The surface this nanobody covered on human Sushi domain-containing protein 2 (SUSD2) was a patch of beta strand and neighboring loops, where exposed backbone ran between a tryptophan, an aspartate and a lysine.

The target sequence was: RLASAFGDPHFVTFDGTNFTFNGRGEYVLLEAALTDLRVQARAQPGTMSNGTETRGTGLTAVAVQEGNSDVVEVRLANRTGGLEVLLNQEVLSFTEQSWMDLKGMFLSVAAGDRVSIMLASGAGLEVSVQGPFLSVSVLLPEKFLTHTHGLLGTLNNDPTDDFTLHSGRVLPPGTSPQELFLFGANWTVHNASSL

The starting nanobody, 125 residues long, was: EVQLVESGGGLVQPGGSLRLSCAASGFKFRSYSMSWVRQAPGKGLEWIGRIYSGGSTSYNPSLKSLVTISRDNSKNTLYLQMNSLRAEDTATYYCAKGRYTFTPSGTLEYTFDYWGQGTTVTVSS

In silico complex, binder last:
């Protein structure tokens, strides 16, 4: 099952719910206790050529860890365009296409603008550049059914509970833009939980 | 052609330390995880540990306090540091390269496809 986040930022949940959330900060895209899978993203305004911020935000970094795996962060590269990959908080140098057998995951980097990660659980993460921001896709095998939380929603074939707060409370279908912002803000990563 | 050549074995006294090396060629060493395995005389193979491309390690819990695996990707070399050696650590030590394969049931498995010839460590008074 596939979920994605792209643009400013637009989210498509695992069960197909669409929403936009223009937060600033770090957010939980996905948590799955089944494998201790955690995916977090940073949302920021883009910078225009005249030095001013864009009106909306988008994803500029994403980080993933499953269990005691290596921790991978993929972020926009400041100086060269494309993507920068950090492994356990240290920048990896890529001068050409490469792949790496990491603890708990397989990492592949294509042309500096696409990063693919396959986790030991069979979960997959793909990150690419889309304009001033990242495009992120998450693929989960069927064993994750009923085991997900976060901005990418619950994977249970029921889109009506995709707006489940950290507390377990479910916002109803047809939720207002103000309530959607509360849902997005509810999944903020605090410093102690940051990857 | 994949080649793995171990070295650094020999005679060491109990309580001593030894560092083994494995020179690798014929593949992109940097991309692969690598493993150490040993075989005591008359015994089966015993997995020691694995070092991943990024430097993270996993060890046999029974050997974790005895060993440290490291790698130098610029020299295509894998290392095994062993400390506080005992007579029971007498064995032939092998480095191994693995690959992933799918089982008939579709499960992904990691198996060793290339081995060195081994280097012998004898721990004796």

Residues are numbered sequentially along each chain, not by an antibody scheme. Every structure and every verdict on binding here came from prediction, with nothing measured.

At the start, the binder's Ser31 and Ser53 formed backbone hydrogen bonds with target Asp101, which also engaged binder Ser33, Arg50 and Tyr100. Binder Ser31 and Tyr32 lay against target Trp99. A script made each new design by mutating the best one so far, called the parent.

The first design made G54S in CDR2, where the glycine had only grazed target Leu87, Met100 and Leu102. For the G54S variant, the predicted binding affinity declined, and the parent stayed. The serine hydrogen-bonded to target Asp70 and rested on Leu87, but binder Ser31 and Ser53 lost their packing against target Trp99 and Met100, respectively. Making room for even a small side chain may have disturbed the surrounding fit.

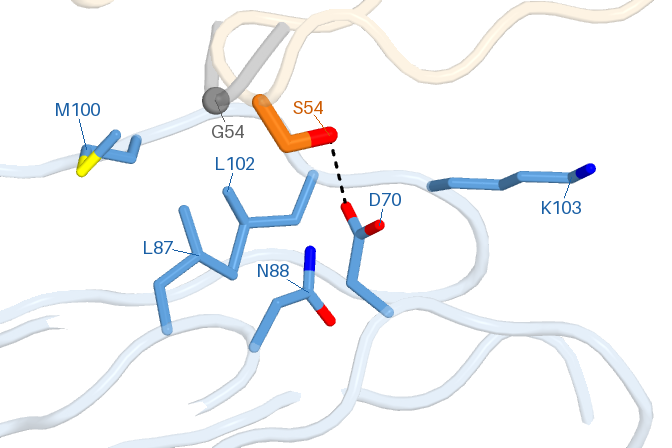
G54S beside target Asp70, Leu87, Met100 and Leu102, with the old side chain gray, the new one orange and target residues blue. Throughout, dashed lines are the polar contacts of just the one model drawn; the text counts only contacts that most of the models share.

The next design paired S58E in CDR2 with L108M in CDR3. Ser58 had brushed target Lys103, while Leu108 had no lasting contact. The pair appeared beneficial to predicted binding, and this design became the parent. Glu58 found no steady partner, but Met108 settled against target Met105, Phe106, Met118, Leu119 and Ala120, bonding backbone to backbone with Ala120. Binder Tyr100 gained hydrogen bonds to the backbone of target Leu102 and Gly104, while binder Ser33 and Arg50 lost their bonds to target Asp101. Seating CDR3 on a hydrophobic patch probably helped, though neither mutation could be credited alone.

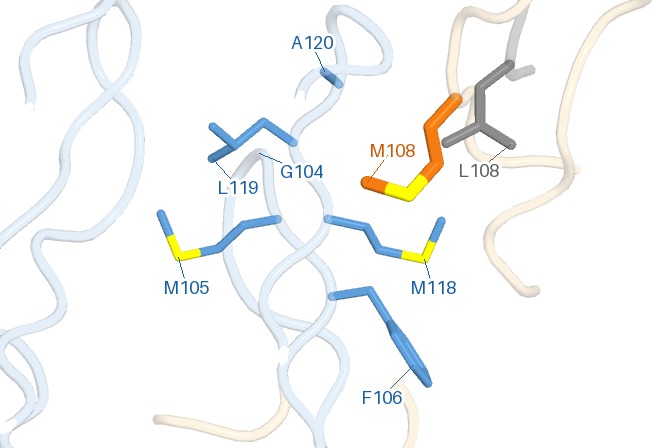
L108M among target Met105, Phe106, Met118, Leu119 and Ala120, with the old binder laid onto the new pose.

S31N, Y100V and T107N came together. Ser31 had held target Trp99 and Asp101, and Thr107 had touched target Ser121. Tyr100 had lain against target Asp101 and Phe106 while bonding to the Leu102 and Gly104 backbone. The triple variant showed reduced binding to the target in the prediction and was dropped. Asn31 lost the bond to the target's Trp99 backbone, and Asn107 gained one to target Lys143. Val100 kept the packing but lost the tyrosine's hydrogen bonds, which binder Tyr110 took over. That substitute may have been poorer, but any of the mutations could have contributed.

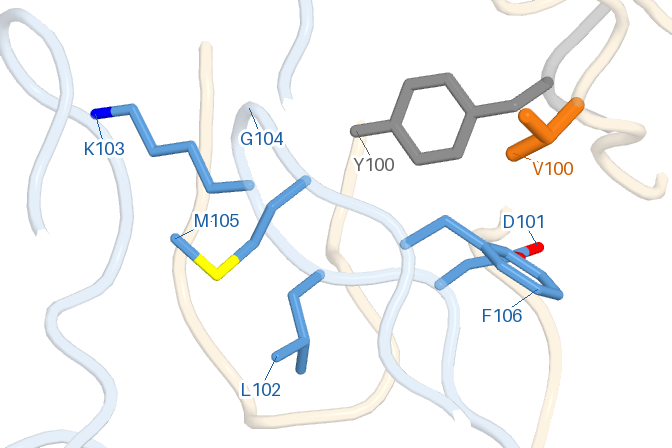
Y100V beside the target stretch from Asp101 to Phe106.

F102I changed a CDR3 phenylalanine that leaned on target Met118. In this model, F102I appeared to leave the binder worse at binding the target, so the parent stood. Isoleucine still reached Met118, so that contact did not explain the result. Elsewhere, binder Tyr100 lost its bond to target Leu102 and binder Arg50 regained its salt bridge with target Asp101, suggesting a shift in how this particular parent sat.

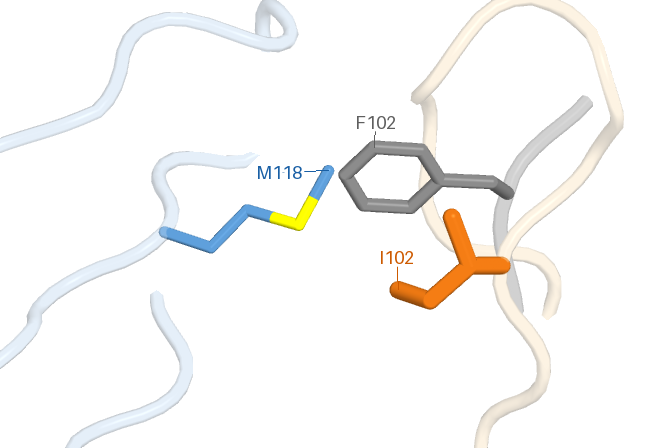
F102I next to target Met118.

T101R replaced a CDR3 threonine that had no regular contact with the target. With T101R, this binder was predicted to grip the target about the same, and the parent was kept. The arginine found no partner either, which probably explained why the added charge mattered so little.

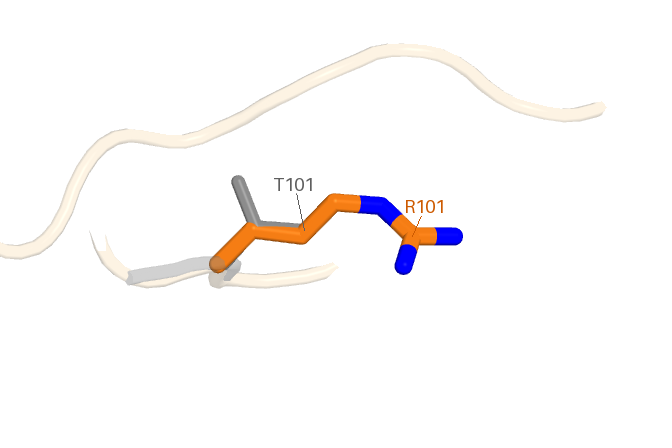
T101R, with no target residue close enough to be drawn.

The following design combined S31N, S33A, K97R and F102I. In the parent, Ser31 bonded to the backbone of target Trp99 and Asp101, Ser33 skimmed target Asp101, Lys97 had no stable contact, and Phe102 met target Met118. For this variant, the computed binding affinity improved slightly, making it the new parent. Asn31 traded the Trp99 hydrogen bond for one to target Gln97, while the other mutated positions behaved as before. The contacts offered no clear reason for the gain. F102I had been unfavorable alone, so its effect seemed to be offset or altered by its companions.

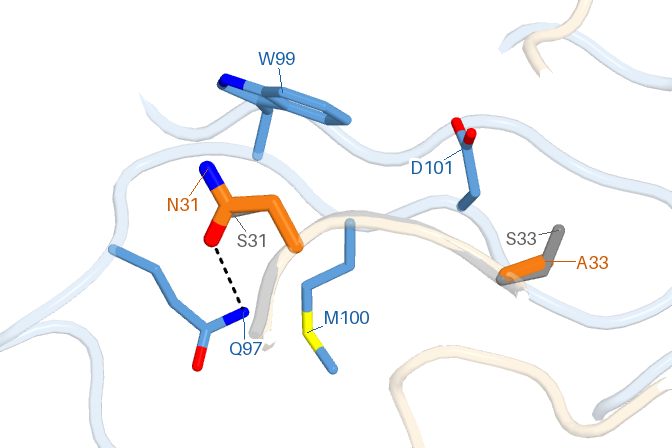
S31N and S33A near target Gln97, Trp99, Met100 and Asp101.

Next came S35N, T101R and M108L. Of the old residues, only Met108 consistently touched the target, at the hydrophobic patch around Met118. These mutations appeared inconsequential for predicted binding and were not kept. Asn35 and Arg101 stayed out of the interface. Leu108 missed target Phe106 but retained the rest of the patch and the backbone bond to Ala120, suggesting that either hydrophobic side chain could serve once the loop was seated.

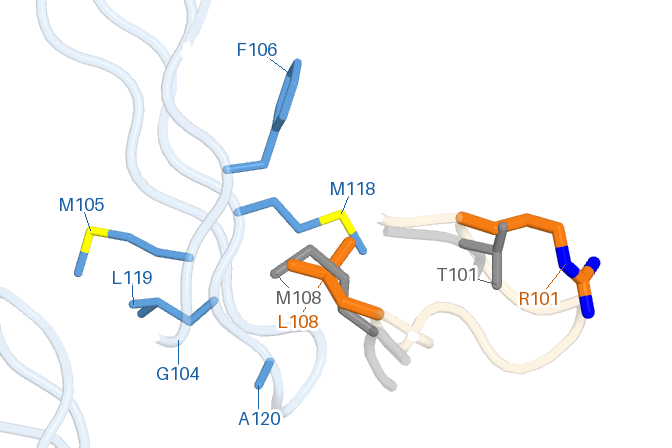
M108L and T101R, with target Met105, Phe106, Met118, Leu119 and Ala120.

A related design joined N31T to T101R and M108L. Asn31 had bonded to target Gln97 and rested on Trp99, Thr101 had been free, and Met108 had covered the hydrophobic patch. This variant showed essentially unchanged binding in the model, and the parent remained. Thr31 touched target Gln97 without the hydrogen bond, and Leu108 again missed target Phe106. Both kept their backbone-to-backbone bonds, which need no particular side chain and may have made the swaps tolerable.

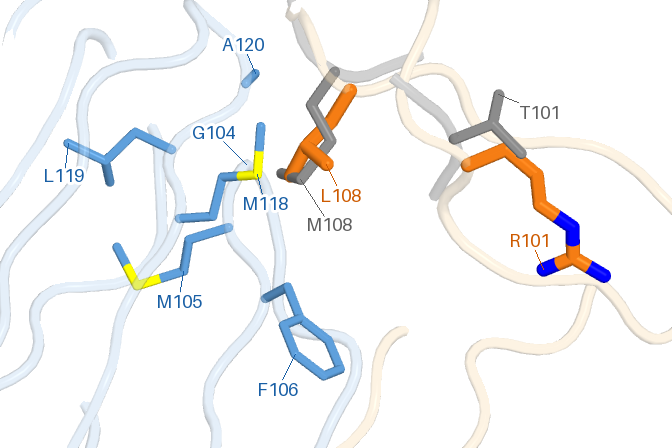
M108L and T101R, shown with target Gly104 to Phe106 and Met118 to Ala120.

T101R was then tried alone on this parent, whose Thr101 still had no steady partner. In this model, T101R appeared to leave the binder no better or worse at binding the target, and it was not adopted. Binder Arg99 gained contact with target Asp101 and binder Tyr100 lost contact with target Met105, but Arg101 itself again seemed to lie outside the interface.

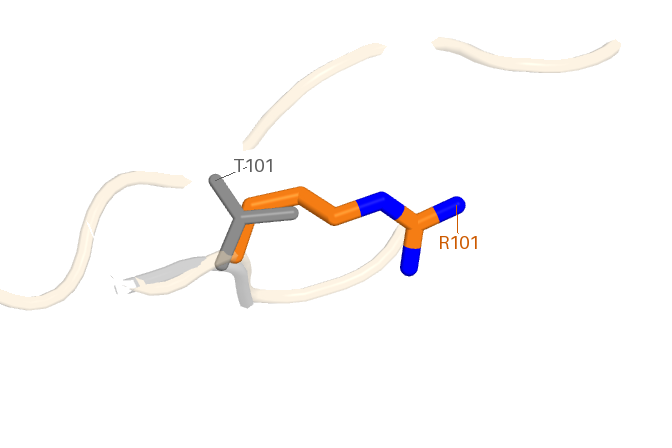
T101R, with no target residue within drawing range.

Another design coupled T101R, at that noncontacting position, with N31S, which removed the asparagine bonded to target Gln97. With N31S and T101R, this binder was expected to grip the target slightly better, and both were carried forward. The restored Ser31 recovered its hydrogen bond to the target's Trp99 backbone, and binder Tyr100 added a backbone bond to target Asp101. Since T101R alone had made little difference, serine was the likelier source of the small gain, perhaps because its short hydroxyl-bearing side chain suited the nearby strand.

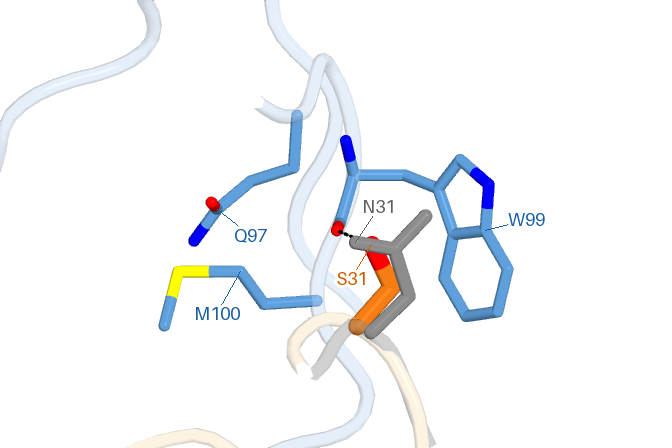
N31S beside target Gln97, Trp99 and Met100.

I102F put phenylalanine back where isoleucine lay against target Met118. For the I102F variant, the predicted binding affinity held steady, leaving the parent in place. The ring met Met118 too. Phenylalanine's earlier advantage did not reappear, so the preference here apparently depended on the rest of the binder.

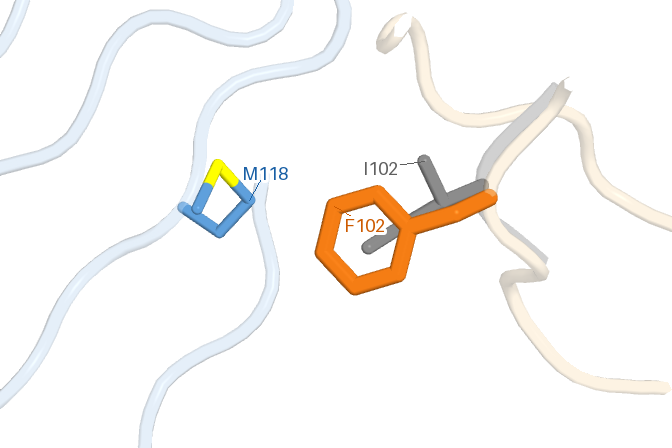
I102F next to target Met118.

I102Y and M108L changed two binder residues that both touched target Met118, with Met108 also spanning the surrounding patch. Together they appeared inconsequential for modelled binding and were set aside. Tyr102 made only glancing contact with Met118, while Leu108 kept target Met118, Leu119 and Ala120 but lost Met105 and Phe106. New contacts from binder Tyr100 to target Gly104 and Phe106 may have compensated.

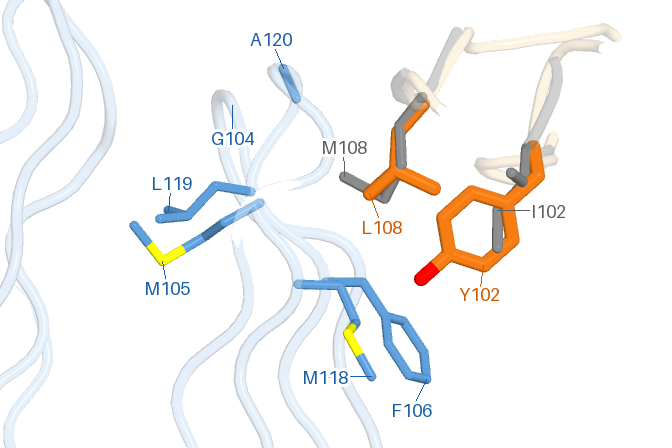
M108L and I102Y near target Met105, Phe106, Met118, Leu119 and Ala120.

R30E, Y52E and Y100H altered all three CDRs. Arg30 had formed a salt bridge with target Glu96, Tyr52 had lain against target Leu102 and Lys103, and Tyr100 had hydrogen-bonded to target Asp101, Leu102 and Gly104. This variant showed greatly reduced predicted binding and was discarded. It could not be placed reliably on the target, so its contacts were unknown. Putting negative charge near an acidic surface while removing both tyrosines was a plausible cause, but the individual effects could not be separated.

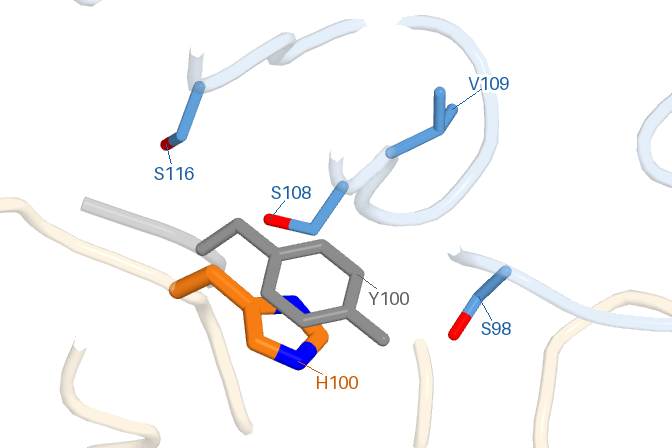
Y100H with target Ser98, Ser108, Val109 and Ser116, the old binder laid onto the new pose.

R30M changed only the arginine, which had lain along target Glu96 and Gln97 as well as forming the salt bridge. In this model, R30M appeared to leave the binder no better or worse at binding the target, and the parent was retained. Methionine kept the packing without the charge, and binder Lys28 gained contacts with the same target residues. The salt bridge therefore seemed dispensable, at least with a neighbor stepping in.

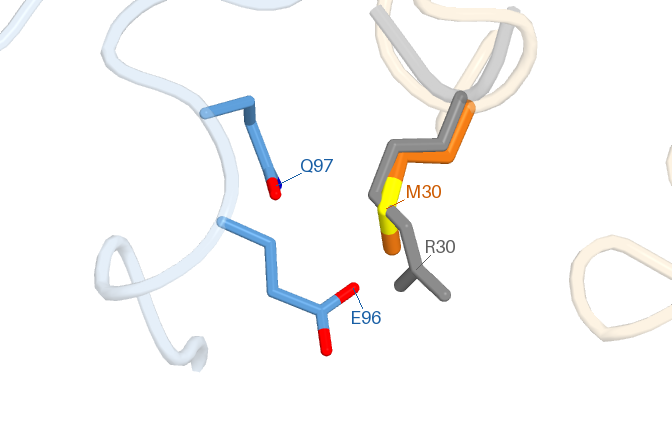
R30M beside target Glu96 and Gln97.

The best design overall was the one produced by N31S with T101R, and it was predicted to bind far better than the start. It carried S33A, S58E, K97R, T101R, F102I and L108M.

Its sequence was: EVQLVESGGGLVQPGGSLRLSCAASGFKFRSYAMSWVRQAPGKGLEWIGRIYSGGSTEYNPSLKSLVTISRDNSKNTLYLQMNSLRAEDTATYYCARGRYRITPSGTMEYTFDYWGQGTTVTVSS

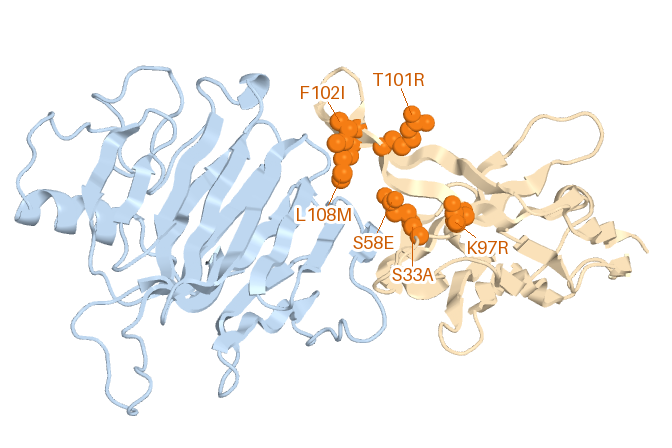
The final complex, with the target pale blue, the binder pale orange and side chains that differ from the start as orange spheres.

The predictions favored a binder that hydrogen-bonded to the target's exposed backbone from Trp99 to Gly104 and covered the hydrophobic patch around Met118. Binder Ser31 and Ser53 paired with the backbone of target Asp101, with serine slightly preferred to asparagine at 31, and binder Arg99 supplied a salt bridge to that aspartate. Binder Tyr32 and Tyr52 offered aromatic packing, Ser56 bonded to target Asp70, and Tyr100 combined packing with hydrogen bonds, although none of these was mutated alone.

On the hydrophobic patch, the predictions accepted methionine or leucine at binder position 108, with its backbone paired to target Ala120. Binder position 102 took isoleucine or an aromatic residue in the later designs, position 30 took arginine or methionine, and position 101 mattered little. They disfavored serine in place of binder Gly54, the combinations that removed Tyr100, and above all the one that also put glutamates at binder positions 30 and 52.